Q: The target is tRNA (guanine-N(7)-)-methyltransferase from Clostridiaceae: MRLRRKAWARPELLESNLFIKNPREFKGRFHELFGNKNDICLELGCGKGKFIENIAKENMDKNFVAVDLKDEVLVYVKRKCEELNLNNVRILSFDINYIDEVFEENEVLDIYLNFSTPWPKARHNKRRLTYPRFLQKYIKIMKDDSKIILKTDHEEFFLASIEYLEENDFEIIYKTFDLHSENIKNIMTEYEEKFINKGMKIMHLVSKYKGRGK

The starting binder is a 124-residue nanobody: QVQLVESGGGLVQAGDSLRLACAASGIDRSINAMGWFRQAPGKEREYIARIFIYIGSTYYADSVKGRYTISRDNAKNTAYLQMNSLKPEDTANYYCAAGRSARSPTDPNRWNYWGQGTQVTVSS

In silico complex, binder last:
Amino acid sequence: MRLRRKAWARPELLESNLFIKNPREFKGRFHELFGNKNDICLELGCGKGKFIENIAKENMDKNFVAVDLKDEVLVYVKRKCEELNLNNVRILSFDINYIDEVFEENEVLDIYLNFSTPWPKARHNKRRLTYPRFLQKYIKIMKDDSKIILKTDHEEFFLASIEYLEENDFEIIYKTFDLHSENIKNIMTEYEEKFINKGMKIMHLVSKYKGRGK
Amino acid sequence: QVQLVESGGGLVQAGDSLRLACAASGIDRSINAMGWFRQAPGKEREYIARIFIYIGSTYYADSVKGRYTISRDNAKNTAYLQMNSLKPEDTANYYCAAGRSARSPTDPNRWNYWGQGTQVTVSS
Repeated sequence: MRLRRKAWARPELLESNLFIKNPREFKGRFHELFGNKNDICLELGCGKGKFIENIAKENMDKNFVAVDLKDEVLVYVKRKCEELNLNNVRILSFDINYIDEVFEENEVLDIYLNFSTPWPKARHNKRRLTYPRFLQKYIKIMKDDSKIILKTDHEEFFLASIEYLEENDFEIIYKTFDLHSENIKNIMTEYEEKFINKGMKIMHLVSKYKGRGK
Repeated sequence: QVQLVESGGGLVQAGDSLRLACAASGIDRSINAMGWFRQAPGKEREYIARIFIYIGSTYYADSVKGRYTISRDNAKNTAYLQMNSLKPEDTANYYCAAGRSARSPTDPNRWNYWGQGTQVTVSS
């Protein structure tokens, strides 16, 4: 019974300057890691990094941290970013439950949640990355007026996430139940590219952290 | 168009219980909350309670906390207000509301749709 079958992946990550080896040591010091004071955005659950690749190329004035728990998918992020010389990306293998131990207060600008697990059974809802206890962790590290930006194909998860956000000091400033029918800019994920030819409807929101001043 | 119809009002004695219902029709996915307000003669509309449609989270005004319970039947698109230990000062016209706003539920301007109201009169 092997839960981590990708023993080859960690050594390859450790050889990369993009990989964050001791993330808690950089708390409040990520500008030193990147070598600039550009704003830092996160993708939580980045997968193989198609979204990170595209958003980082289009936003060289921002820094990005690609977060996932699976080393084997992060190797694809590492290889792609090295191939493209994307020095505004760093790679974090980390459990999102403890993300507030990695970043200091006001250190993070925007957080992207792309196709995170919807956990539709009521007893599992606490595992949703939009559940209030996670939102409270994100708030600890986010700047005022920063955004949580979400895509999903699961309607009940989308609707519940709107309510979680609104209950926890976020304002929904944009939402759609069919992103691809809208005339707006969209940076594709690998999941979207795979399913767009199958007529999948993608729900999307942008939420803004209003801070303690309400 | 969204329509909200209140029912269950009437004349009761102090100490009695009463259950109001608000049947909603035309609710689209952008509406995420239902709530109750009341208005006594000569007074401004007062927030009572709100329930989120999908997660069921509730929020009560201090004036009714512990005595009133808001609930919802998702299958019927109906919100309920269970009012216990009624007092003469609870006498008011009770309004159902529906909206997209959650952060400032006490502000009537945050609510998009309103019912016609149902009268509750509590005699001593």

Where do they meet?

A: Mostly on a helical, strongly acidic face of the target, where E155, E156, E163, E166 and E167 lie among L159, A160 and Y164, with E171 on a strand and F177 in a loop. Numbering runs sequentially along each chain, with no antibody scheme. Every structure and binding effect here is computed rather than measured.

Q: The first trial is R29V. The binder's R29, in CDR1, forms a salt bridge with target E155 and rests against L159 and F177. Is the variant predicted to bind more tightly than the start?

A: No, predicted binding is far weaker, and no reliable pose emerges. Valine has neither arginine's charge nor its reach, so it probably gives up both the ion pair and the nonpolar contact.

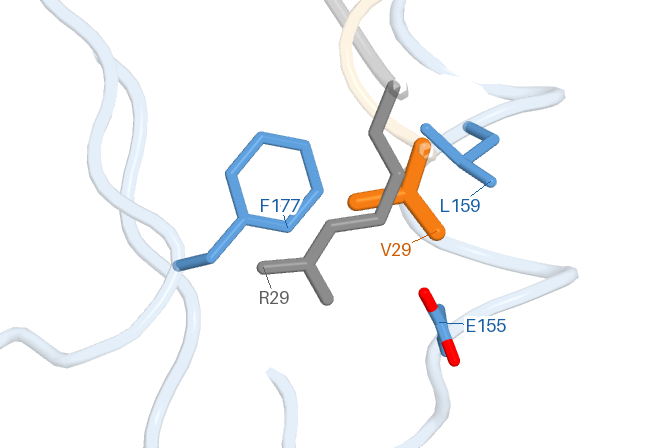
R29V beside target E155, L159 and F177, with the old side chain gray, the new one orange and target residues blue. These views use one predicted model apiece and draw its polar contacts as dashes; some don't hold up in repeat predictions, and the text doesn't count them.

Q: In CDR2, the binder's I55 lies against target A160, E163 and Y164, with a backbone hydrogen bond to E163. What does I55N do?

A: Modelled binding becomes much weaker, and the binder's placement is uncertain. A small polar amide likely suits the nonpolar surface of target A160 and Y164 poorly.

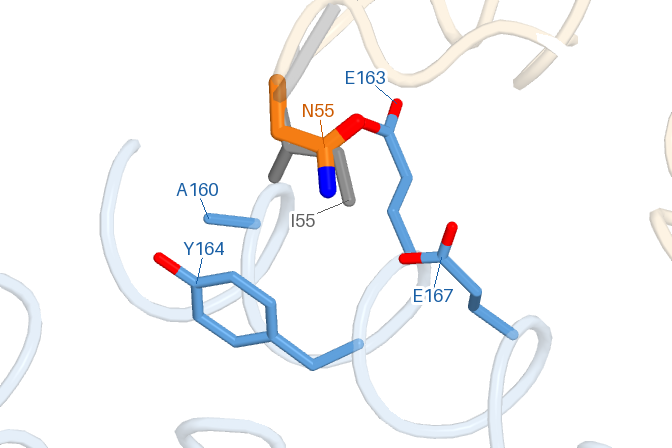
I55N laid onto the earlier design's pose, with target A160, E163, Y164 and E167.

Q: R29G/Y54V changes the binder's R29, partner of target E155, and its Y54, which touches target L159 and E163 and hydrogen-bonds to E163 through the backbone. Does this outperform the start?

A: It is predicted to underperform, with no dependable pose. Both side chains shrink, which may cost contact, but their separate effects are unknown.

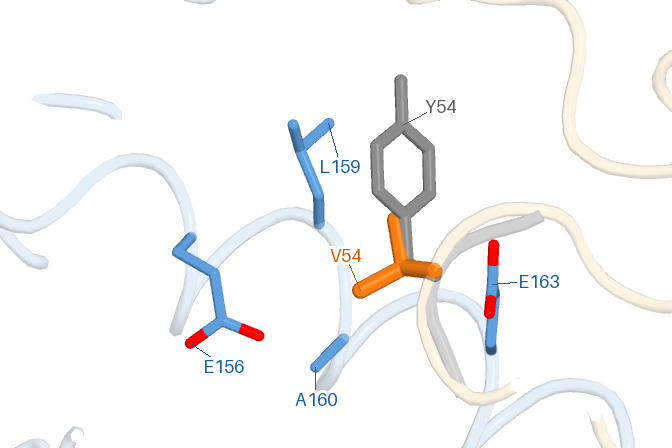
Y54V laid onto the earlier design's pose, with target E156, L159, A160 and E163.

Q: R29Y puts a ring where the arginine meets target E155, L159 and F177. Is tighter binding expected?

A: No, far weaker binding is expected, and the pose is unresolved. Tyrosine is large but uncharged, so bulk alone apparently cannot replace this arginine.

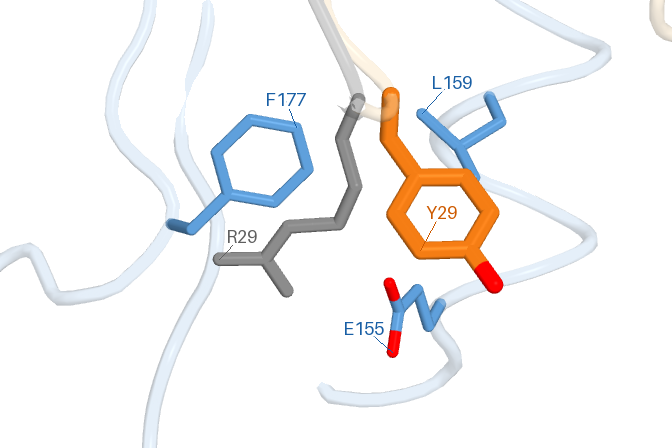
R29Y overlaid on the earlier design's pose, with target E155, L159 and F177.

Q: The binder's F52, in CDR2, leans on target E163 and E167, and its Y54 on target L159 and E163. What follows from F52T/Y54R?

A: Computed binding weakens, and the new contacts cannot be placed. Adding positive charge near an acidic surface is evidently no guarantee of a gain; losing the aromatic rings may outweigh it.

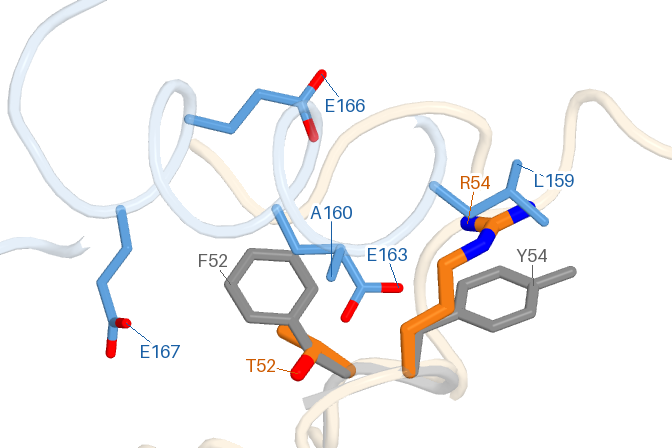
F52T/Y54R laid onto the earlier design's pose, with target L159, A160, E163, E166 and E167.

Q: In CDR3, the binder's R103 sits against target D169. Does R103K beat the start?

A: No, it falls short in the prediction, without a trustworthy pose. Lysine keeps the charge, so arginine's longer reach or flat guanidinium group may matter.

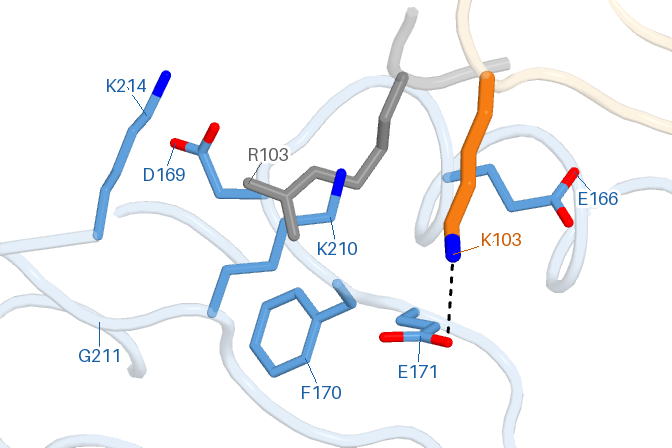
R103K with nearby target residues, including E166, D169, E171 and K210.

Q: I55Y replaces the isoleucine lying on target A160, E163 and Y164. Is modelled binding tighter?

A: No, modelled binding is essentially unchanged. The tyrosine keeps target E163 and Y164 and the backbone bond, leaves A160, and reaches Y131, P132 and E167. The binder's R50 also gains a salt bridge with target E167. The position seems to tolerate a larger, mostly nonpolar side chain, but the added contacts bring no clear benefit. The start remains the best design so far.

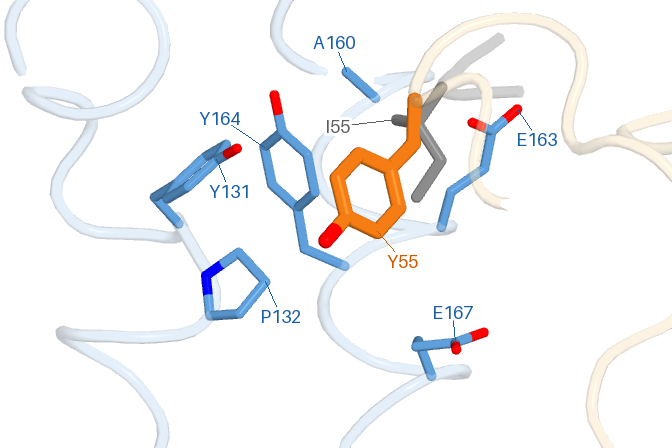
I55Y with target Y131, P132, A160, E163, Y164 and E167.

Q: F52G/A102D alters the ring against target E163 and E167, and the CDR3 alanine against target E166. What is the consequence?

A: Predicted binding becomes far weaker, with no settled pose. Glycine removes the ring and may loosen the loop, while aspartate brings negative charge toward a glutamate. Either could be responsible.

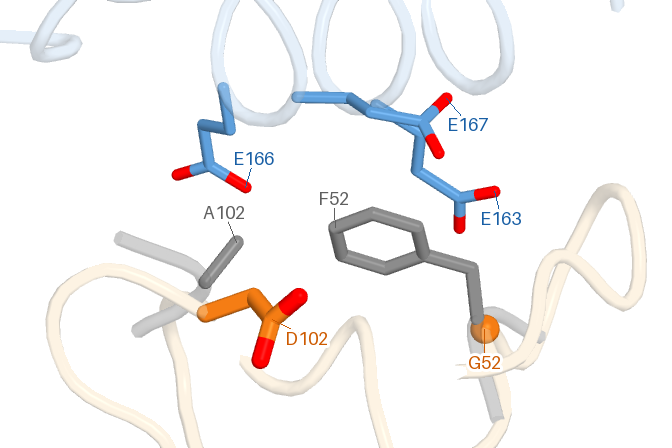
F52G/A102D overlaid on the earlier design's pose, with target E163, E166 and E167.

Q: F52R/I53M changes that same ring and the binder's neighbouring I53, which has a backbone hydrogen bond to target E163. Does this outperform the start?

A: Yes, it is predicted to bind better, and both edits carry forward. The binder's R52 still lies along target E163 and E167 and adds salt bridges with E166 and E167. Its M53 keeps the backbone bond, and its R50 pairs with target E167. Arginine plausibly preserves the packing while matching the acidic surface, though methionine's share cannot be separated out.

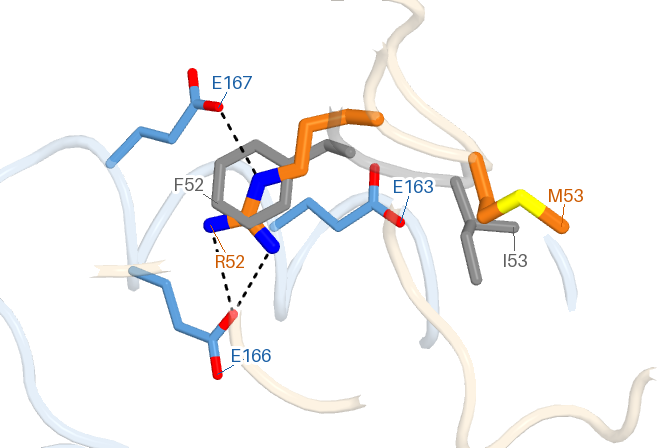
F52R/I53M with target E163, E166 and E167.

Q: On this design, the binder's R29 still engages target E155, L159 and F177. Is R29V predicted to tighten binding here?

A: No, predicted binding is again much weaker, with no credible pose. The new CDR2 salt bridges apparently cannot stand in for the CDR1 arginine.

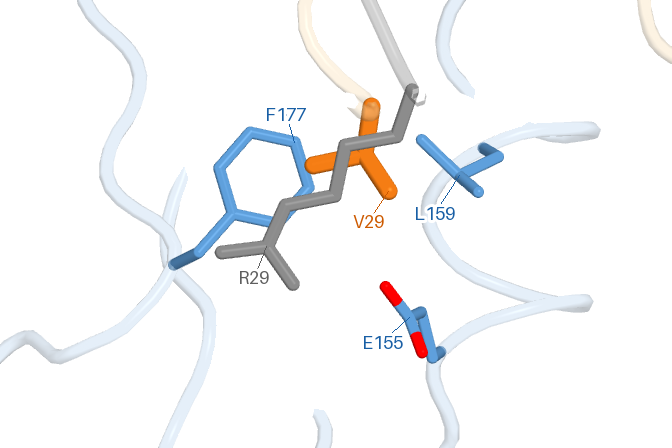
R29V with target E155, L159 and F177.

Q: The binder's N32, in CDR1, touches target E163 and hydrogen-bonds to E166, while its R52 bridges to target E166 and E167. What does N32Q/R52K do?

A: Computed binding drops sharply, and the binder cannot be placed reliably. Both edits preserve chemical character, so geometry is the likely issue: glutamine is longer than asparagine, and lysine spans neighbouring carboxylates less readily than arginine. Neither edit can be blamed alone.

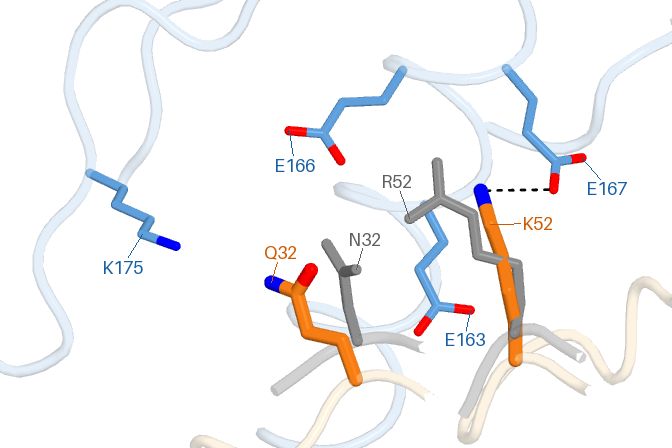
N32Q/R52K with target E163, E166, E167 and K175.

Q: G56S/A102N edits CDR2 and CDR3 residues that have no persistent target contact in the best design so far. Does the variant outperform it?

A: It does in the prediction, and both edits are kept. The binder's S56 still makes no lasting contact and its N102 only grazes target E166, but its S101 gains a hydrogen bond to that glutamate. A shift in loop shape might be involved; the edited residues' own contacts do not explain the gain.

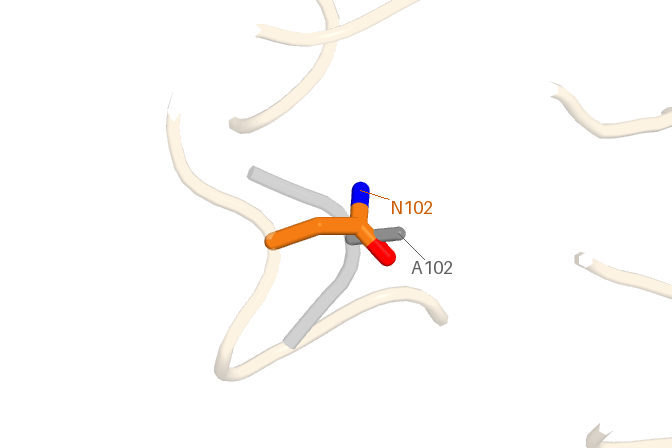
A102N, with no target residue close enough to be drawn.

Q: The binder's R103 now rests against target K210. Is R103K expected to bind more tightly than the best design so far?

A: No, weaker binding is expected. The new lysine puts its positive charge close to target K210. Arginine is positive too, but spreads its charge over a flat group that may pack better, which would also fit the earlier loss with lysine.

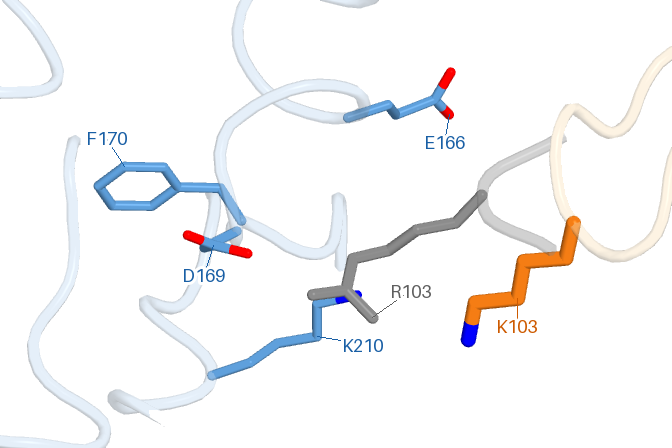
R103K with target E166, D169, F170 and K210.

Q: R52Y/R103S replaces the arginine paired with target E166 and E167 and the one beside target K210. What happens?

A: Modelled binding becomes far weaker. The binder's Y52 touches only target E163, and its S103 meets target E171. Its R50 also loses the salt bridge to target E167, and its Y54 loses contact with target A160. Lost charge pairing is a likely cause, although the two edits are not separated.

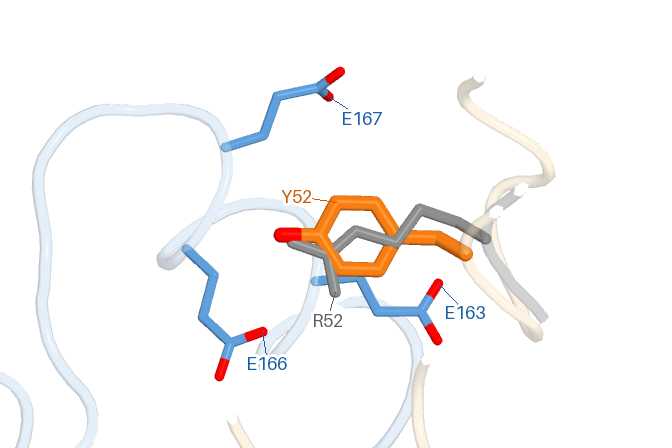
R52Y with target E163, E166 and E167.

Q: N32S shortens the residue that touches target E163 and hydrogen-bonds to E166. Does it outperform the best design so far?

A: Yes, predicted binding is stronger, and the edit is kept. The serine only brushes target E163 and drops the hydrogen bond. The binder's S57 settles against target E167, while its S101 loses the bond to target E166 and its R103 leaves target K210. A smaller residue may let CDR2 sit more comfortably, but these contacts do not clearly explain the improvement.

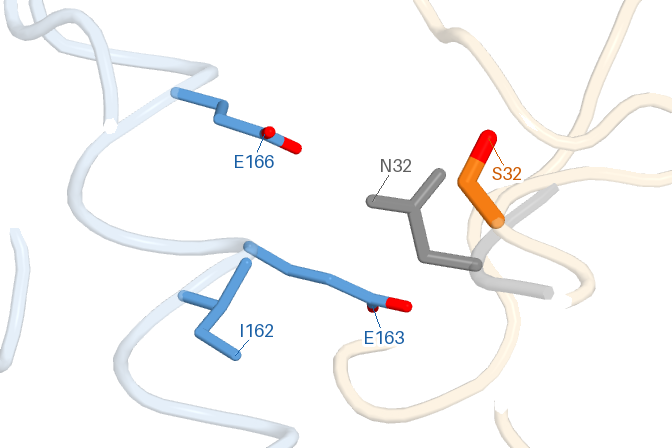
N32S with target I162, E163 and E166.

Q: Which design is best overall?

A: The one carrying N32S/F52R/I53M/G56S/A102N. It is predicted to bind far better than the start, with moderate confidence in the modelled interface.

Its sequence is: QVQLVESGGGLVQAGDSLRLACAASGIDRSISAMGWFRQAPGKEREYIARIRMYISSTYYADSVKGRYTISRDNAKNTAYLQMNSLKPEDTANYYCAAGRSNRSPTDPNRWNYWGQGTQVTVSS

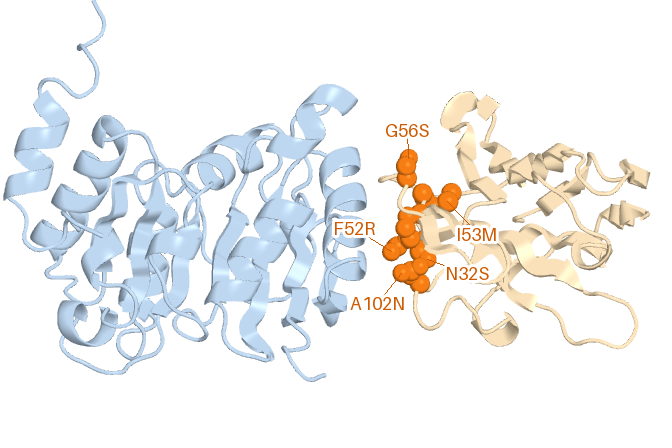
The final complex, with the target pale blue, the binder pale orange and the side chains that differ from the start as orange spheres.

Q: What does this target want from a binder?

A: The predictions favor well-placed arginines facing its glutamates. The binder's R29 pairs with target E155 while covering L159 and F177, its R52 pairs with target E166 and E167, and its R50 joins in at target E167.

Binder positions 53 to 55 hold target E163 through backbone hydrogen bonds. Large, mostly nonpolar side chains are favored over the target's L159, A160 and Y164: tyrosine at binder position 54, and isoleucine or tyrosine at 55. Smaller polar residues complete the binder's face, with serine preferred at 32, and S57 and N102 hydrogen-bonding to target E167. The binder's M53, S56 and N102 arrive in paired edits, so their individual value is unknown.

The predictions disfavor replacing the binder's R29, putting asparagine at 55 or swapping R103 for lysine. Paired edits that remove its R52 or Y54, or put aspartate at 102, also fare worse. Positive charge seems to help only where the side chain's position and shape suit the site.